Student: The target is the small ribosomal subunit protein uS19 from Thermococcus kodakarensis: MARKKEFRYRGYTLDELLNMSLEEFAKLLPSRQRRSLKRGLSPEQKKLLRKIRLAKKGKYNKPIRTHSRDMIVLPEMVGMTIHVYNGKEFVPVEIKEEMIGHYLGEFAMTRKVVQHGSPGVGATRSSMFVAVK

The starting design is a 73-residue minibinder: GEEEEEDYLGLSYEDFKVIYEDNAEDENIDPEILRKLRALYKEFKRADAKTMKAVKKRMYKFFIKNGMIKDDQ

A model of the two together, with the target as the first chain:
């Protein structure tokens, strides 16, 4: 039996998710993400997906960069490193199985220095962005 | 009918466009290579259905020669 947790999204393994069409996969997403995919990918999102597929074919040898922070992480992206724009620079984001269904931008934090960002605001971390310099 | 954007060695029309844009936006690209790349892309945009395959072939070879894509690696 599995010694560590086998990843499942809505009961499906990664292999099963990879065999789904985009339409089938969309049905597993929360309403907002599902509607986003149903509307269709933007030109920039299509460009990103094509680069990912080129890289999986062994044809694309450059860092994959994107401004599309609202791109939903698809199963076919797992294992890739995508450089996501955070408003100032491209942050390398290694796509993990647990990220499926989330927006890419959730994983590309802004480069803001937290200790300068109002450290005394209720002493809470809920409104802070962590920047790494 | 058939799709006008038949793949060339696994690359669609949009794939050629994506590869072009990536390399044309590279600030470190050799200006001589960039000039040739732009000239090829002009042919690509203006190619009709009958000449498109020949233009894709030339662009593919140019991409390989200049390290813009890898041949199976």
């Amino acid at each position: 039996m599995a010694r560590k947790k086998e990843f499942r999204y809505r009961g499906y393994t990664l292999d099963e998710l990879l065999n789904m069409s985009l339409e089938e996969f969309a049905k597993l997403l929360p309403s907002r993400q599902r509607r986003s995919l149903k509307r269709g990918l933007s030109p920039e999102q299509k460009k990103l997906l094509r680069k990912i597929r080129l890289a999986k074919k062994g044809k694309y040898n450059k860092p994959i960069r994107t401004h599309s922070r609202d791109m939903i992480v698809l199963p076919e992206m797992v294992g890739m490193t995508i450089h996501v724009y955070n408003g100032k620079e491209f942050v390398p984001v290694e796509i993990k199985e647990e990220m499926i269904g989330h927006y890419l931008g959730e994983f590309a934090m802004t480069r803001k220095v937290v200790q300068h960002g109002s450290p005394g605001v209720g002493a809470t971390r809920s409104s802070m962005f962590v920047a790494v310099k | 009918g058939e799709e006008e954007e038949e793949d060339y060695l696994g690359l669609s029309y949009e794939d050629f466009k994506v590869i072009y844009e990536d390399n044309a936006e590279d600030e470190n690209i050799d200006p001589e290579i960039l000039r040739k790349l732009r000239a090829l892309y002009k042919e690509f945009k203006r190619a009709d259905a009958k000449t498109m395959k020949a233009v894709k072939k030339r662009m593919y070879k140019f991409f390989i020669k200049n390290g813009m894509i890898k041949d199976d690696q």

How does it sit?

Tutor: Every structure and effect here is a prediction, with no binding measurements behind it. The binder's second helix lies against a basic patch. Binder D15, E21 and D22 form salt bridges with target R50, K47 and K51 respectively, while binder V18 and I19 rest against target K51 and L54. The binder's tail reaches the target loop at K59 and N61.

Student: The first mutant combines the binder replacements G1→S, Y8→W, K53→R and K70→H. What happens?

Tutor: Of these, only K70 has steady contacts, bonding backbone to backbone with target K59 and leaning on N61. The mutant is superior by the score and becomes the baseline, the design that new mutants are built from and compared with. H70 keeps those contacts, while binder G67 loses its backbone hydrogen bond to target N61. The contacts don't explain the gain, and no single replacement can be credited.

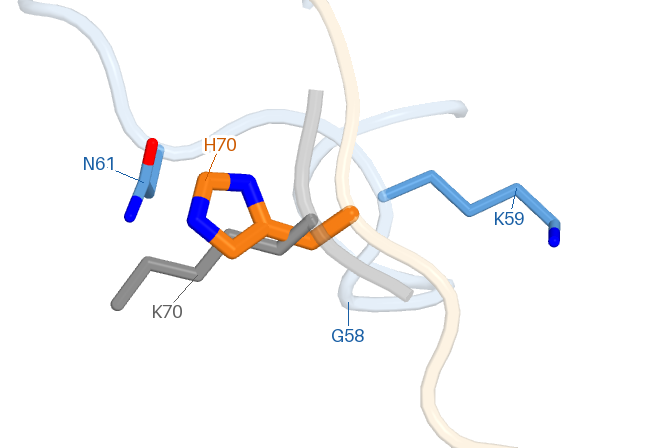
K70→H near target G58, K59 and N61, with the old side chain gray, the new one orange and target residues blue. These views use one predicted model apiece and draw its polar contacts as dashes; the description keeps to bonds found in a majority of the models.

Student: What about D22→A?

Tutor: D22, in the second helix, forms salt bridges with target K51 and K62 and a hydrogen bond with target Y60. Predicted affinity increases, and alanine is kept. A22 nestles against target Y60 and K62, binder D26 pairs with K62, and binder L11 reaches target L54 and K59. A small nonpolar residue may fit better here and avoid the cost of stripping water from a charge.

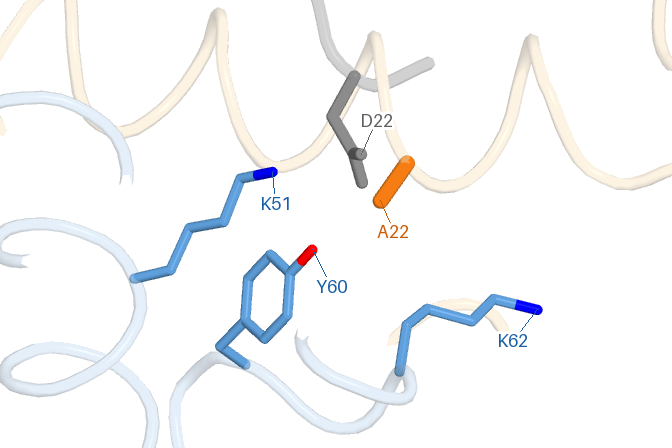
D22→A with target K51, Y60 and K62.

Student: And S12→T?

Tutor: This loop serine hydrogen-bonds to target R50. The predicted effect is neutral, so S12 stays. Threonine makes the same bond, presumably because it also carries a hydroxyl.

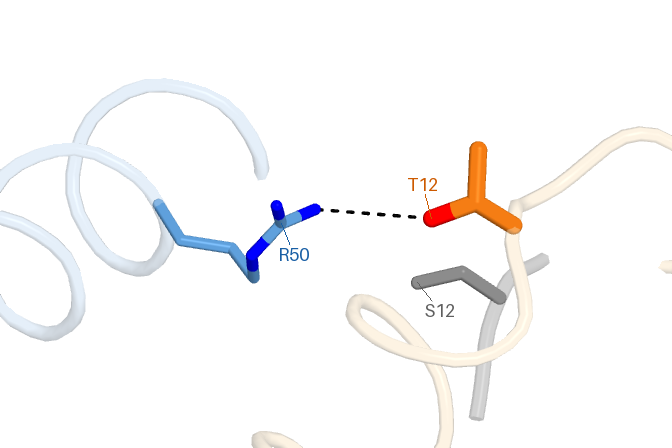
S12→T beside target R50.

Student: What does W8→Y do?

Tutor: W8, in the first helix, now lies against target K59. Restoring tyrosine is computed to be favorable and enters the baseline. Y8 has no steady contact, but binder Y60 gains a hydrogen bond to target K59 and binder I69 settles against it. Perhaps the smaller ring frees that lysine for other partners.

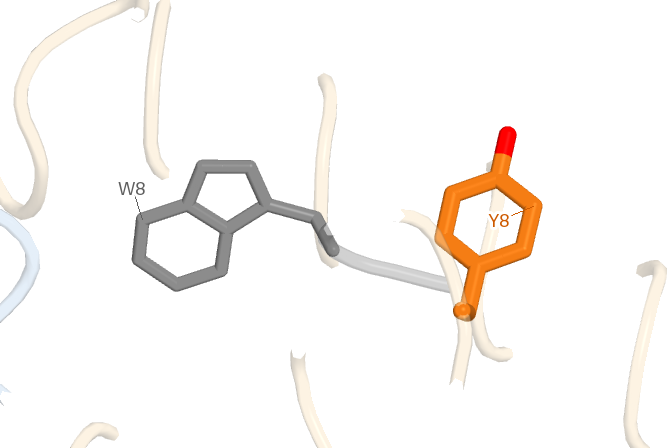
W8→Y, with the old binder overlaid on the new pose and no target residue near enough to draw.

Student: How do D15→I, I19→Q and M68→H fare together?

Tutor: D15 pairs with target R50, both D15 and I19 touch target L54, and M68 in the tail grazes target K59 and N61. The mutant is about level by the score, and the baseline stands. Its pose differs, however: I15 meets target E98, H102 and F107, Q19 hydrogen-bonds to target E106, and H68 touches target T110. Losing the acid and the hydrophobic residue that suit the original patch may prompt the move.

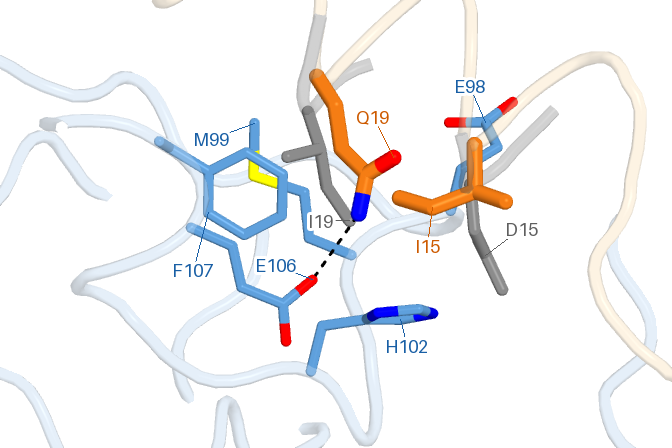
D15→I and I19→Q with target E98, M99, H102, E106 and F107, the old binder overlaid on the new pose.

Student: What does S12→T do in the current baseline?

Tutor: S12 still hydrogen-bonds to target R50. Predicted affinity is essentially unchanged, and serine remains. T12 preserves the bond and binder H70 gains one to target N61, but the extra methyl seems to offer little.

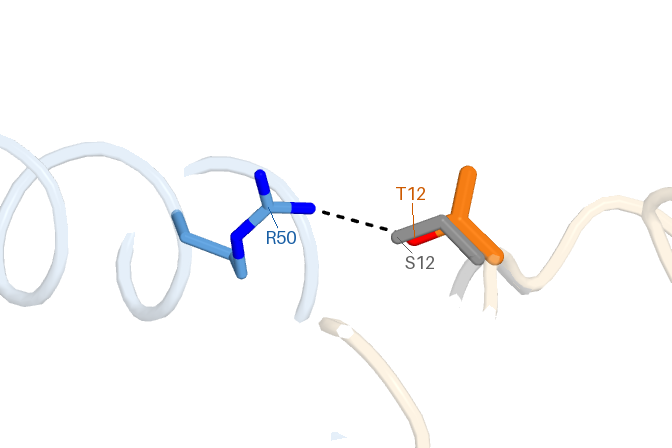
S12→T and target R50.

Student: And E14→T?

Tutor: E14, in the second helix, lies along target R50. The predicted effect is probably negative, so glutamate stays. T14 still touches R50, but binder V18 trades target R50 and L54 for K47, and binder D72 loses its salt bridge to target K59. Threonine branches close to the backbone and suits helices poorly, which may disturb the packing.

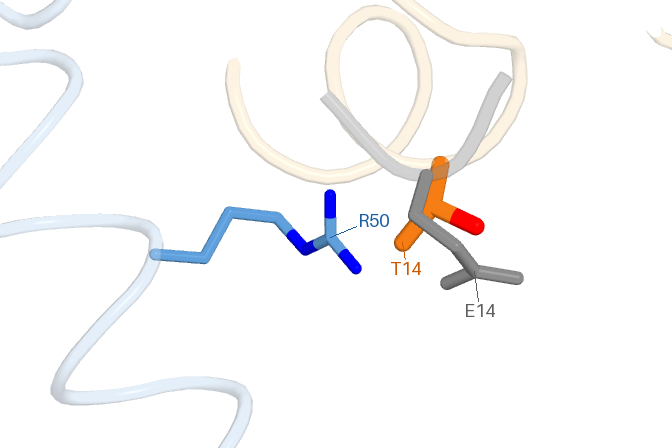
E14→T next to target R50.

Student: What about I69→V?

Tutor: I69, in the tail, rests on target K59. The replacement is computed to be roughly neutral and is not kept. Valine holds the same contact, and the salt bridge to K59 passes from binder D72 to D71. The extra carbon appears dispensable in this setting.

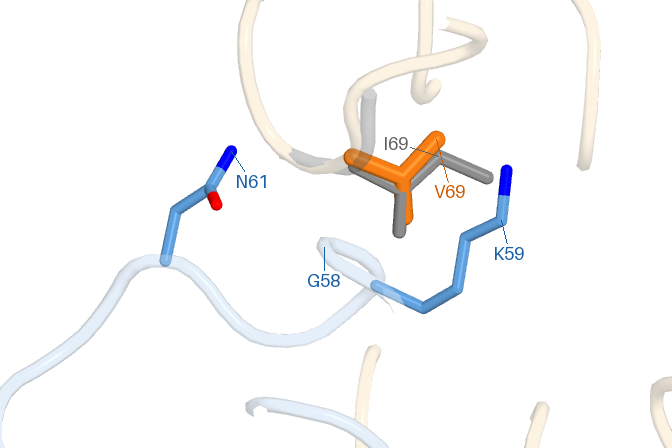
I69→V with target G58, K59 and N61.

Student: Suppose Y8→W, I33→V and I69→V come together?

Tutor: Y8 and the third helix's I33 have no lasting target contact, while I69 touches target K59. The combination is predicted to stabilize the complex and becomes the baseline. Binder W8, V69 and I19 all meet K59, and binder L11 regains target L54, although K59 loses polar bonds to binder Y60, H70 and D72. Nonpolar packing around the lysine's long stem may compensate. Tyrosine is preferred at position 8 in the earlier comparison and I69→V alone is neutral, so the surroundings seem to matter.

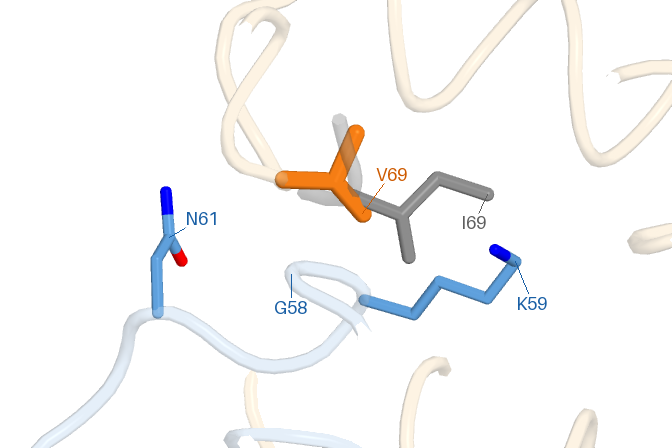
I69→V near target G58, K59 and N61.

Student: What happens with V69→I from here?

Tutor: V69 sits against target K59. Predicted affinity decreases sharply, so valine stays. I69 only brushes target N61, binder L11 and I19 leave K59, and binder D26 no longer lies against target K62. With W8 and V33 present, the larger residue may no longer fit, though earlier baselines tolerate it.

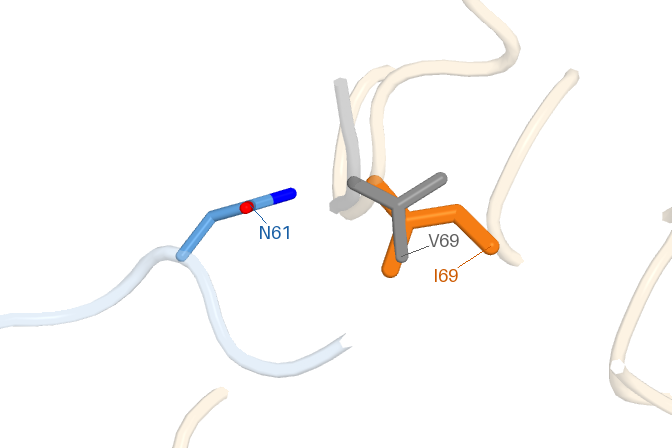
V69→I with target N61, the old binder overlaid on the new pose.

Student: And F63→M?

Tutor: F63, in the fourth helix, makes no steady target contact. The mutant is inferior by the score and is set aside. M63 makes none either, yet binder W8, L11 and S12 lose contacts with target K59, L54 and R50 respectively, while binder E4 and E6 gain salt bridges. The phenylalanine may support the binder's own fold, positioning the interface indirectly.

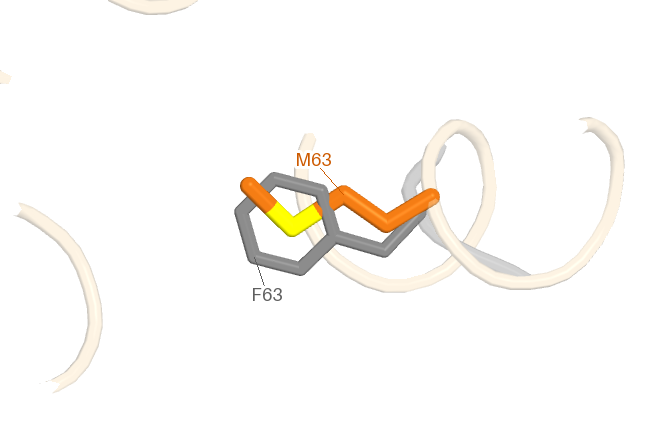
F63→M, with no target residue close enough to show.

Student: What does N23→Q bring?

Tutor: N23, in the second helix, only skims target K62. Predicted affinity increases slightly, and Q23 joins the baseline. It hydrogen-bonds to target N61 and lies against K62, likely because the added methylene extends the amide's reach.

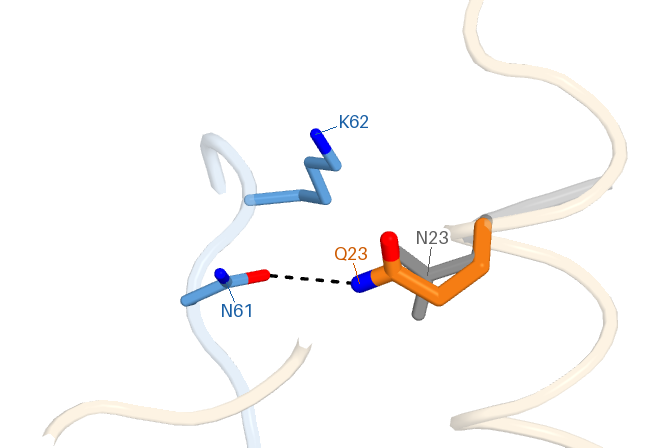
N23→Q with target N61 and K62.

Student: How about W8→D, A22→E and M68→W?

Tutor: W8 touches target K59, A22 sits against target Y60 and K62, and M68 grazes target N61. The mutant is computed to be strongly unfavorable, and the baseline holds. No reliable pose emerges, so there are no new contacts to interpret. Putting charges at nonpolar packing positions is a plausible cause, but the bulky W68 could contribute too.

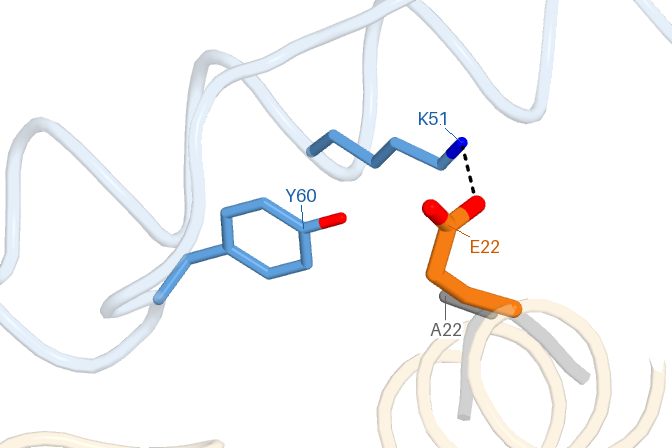
A22→E with target K51 and Y60, the old binder overlaid on the new pose.

Student: And E14→W, Q23→E and H70→K?

Tutor: E14 lies along target R50, Q23 engages target N61 and K62, and H70 bonds backbone to backbone with target G58. This set is predicted to destabilize the complex and is dropped. W14 still touches R50, and E23 gains a salt bridge to K62, but the hydrogen bonds from binder positions 23, 67 and 70 to the target loop disappear. Binder K17 also comes near the like charge of target K47. These costs may outweigh the new bridge, though no replacement can be blamed alone.

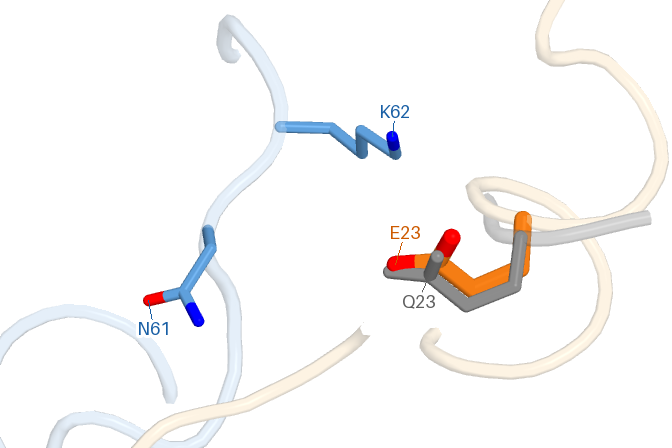
Q23→E beside target N61 and K62.

Student: Which design is best overall?

Tutor: The baseline that takes in N23→Q: SEEEEEDWLGLSYEDFKVIYEAQAEDENIDPEVLRKLRALYKEFKRADAKTMRAVKKRMYKFFIKNGMVHDDQ

It carries G1→S, Y8→W, D22→A, N23→Q, I33→V, K53→R, I69→V and K70→H. It is far superior to the start by the score, and its interface is predicted with confidence.

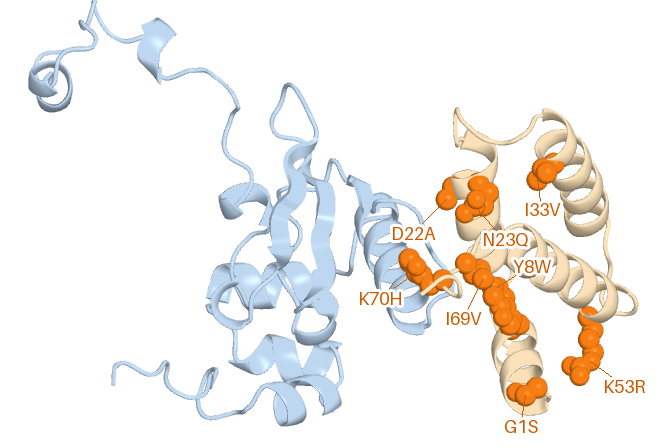
The whole final complex, with the target pale blue, the binder pale orange and side chains that differ from the start as orange spheres.

Student: So what does this target want from a binder?

Tutor: The predictions favor nonpolar packing flanked by acids. Binder L11, V18 and I19 cover target L54, while binder D15, E21 and D26 pair with target R50, K47 and K62. Target K59 is packed by binder W8, L11, I19 and V69, with valine strongly preferred to isoleucine at 69 once W8 and V33 are present.

On the binder, they also favor small alanine at 22, glutamine at 23 to reach target N61, and a tail whose backbone bonds to target G58 and N61. Either serine or threonine serves at 12. Avoid an acid at 22 despite the lysines nearby, methionine in place of F63, and probably threonine at 14. Judge positions 8 and 69 in context, because their predicted preferences shift with the rest of the binder.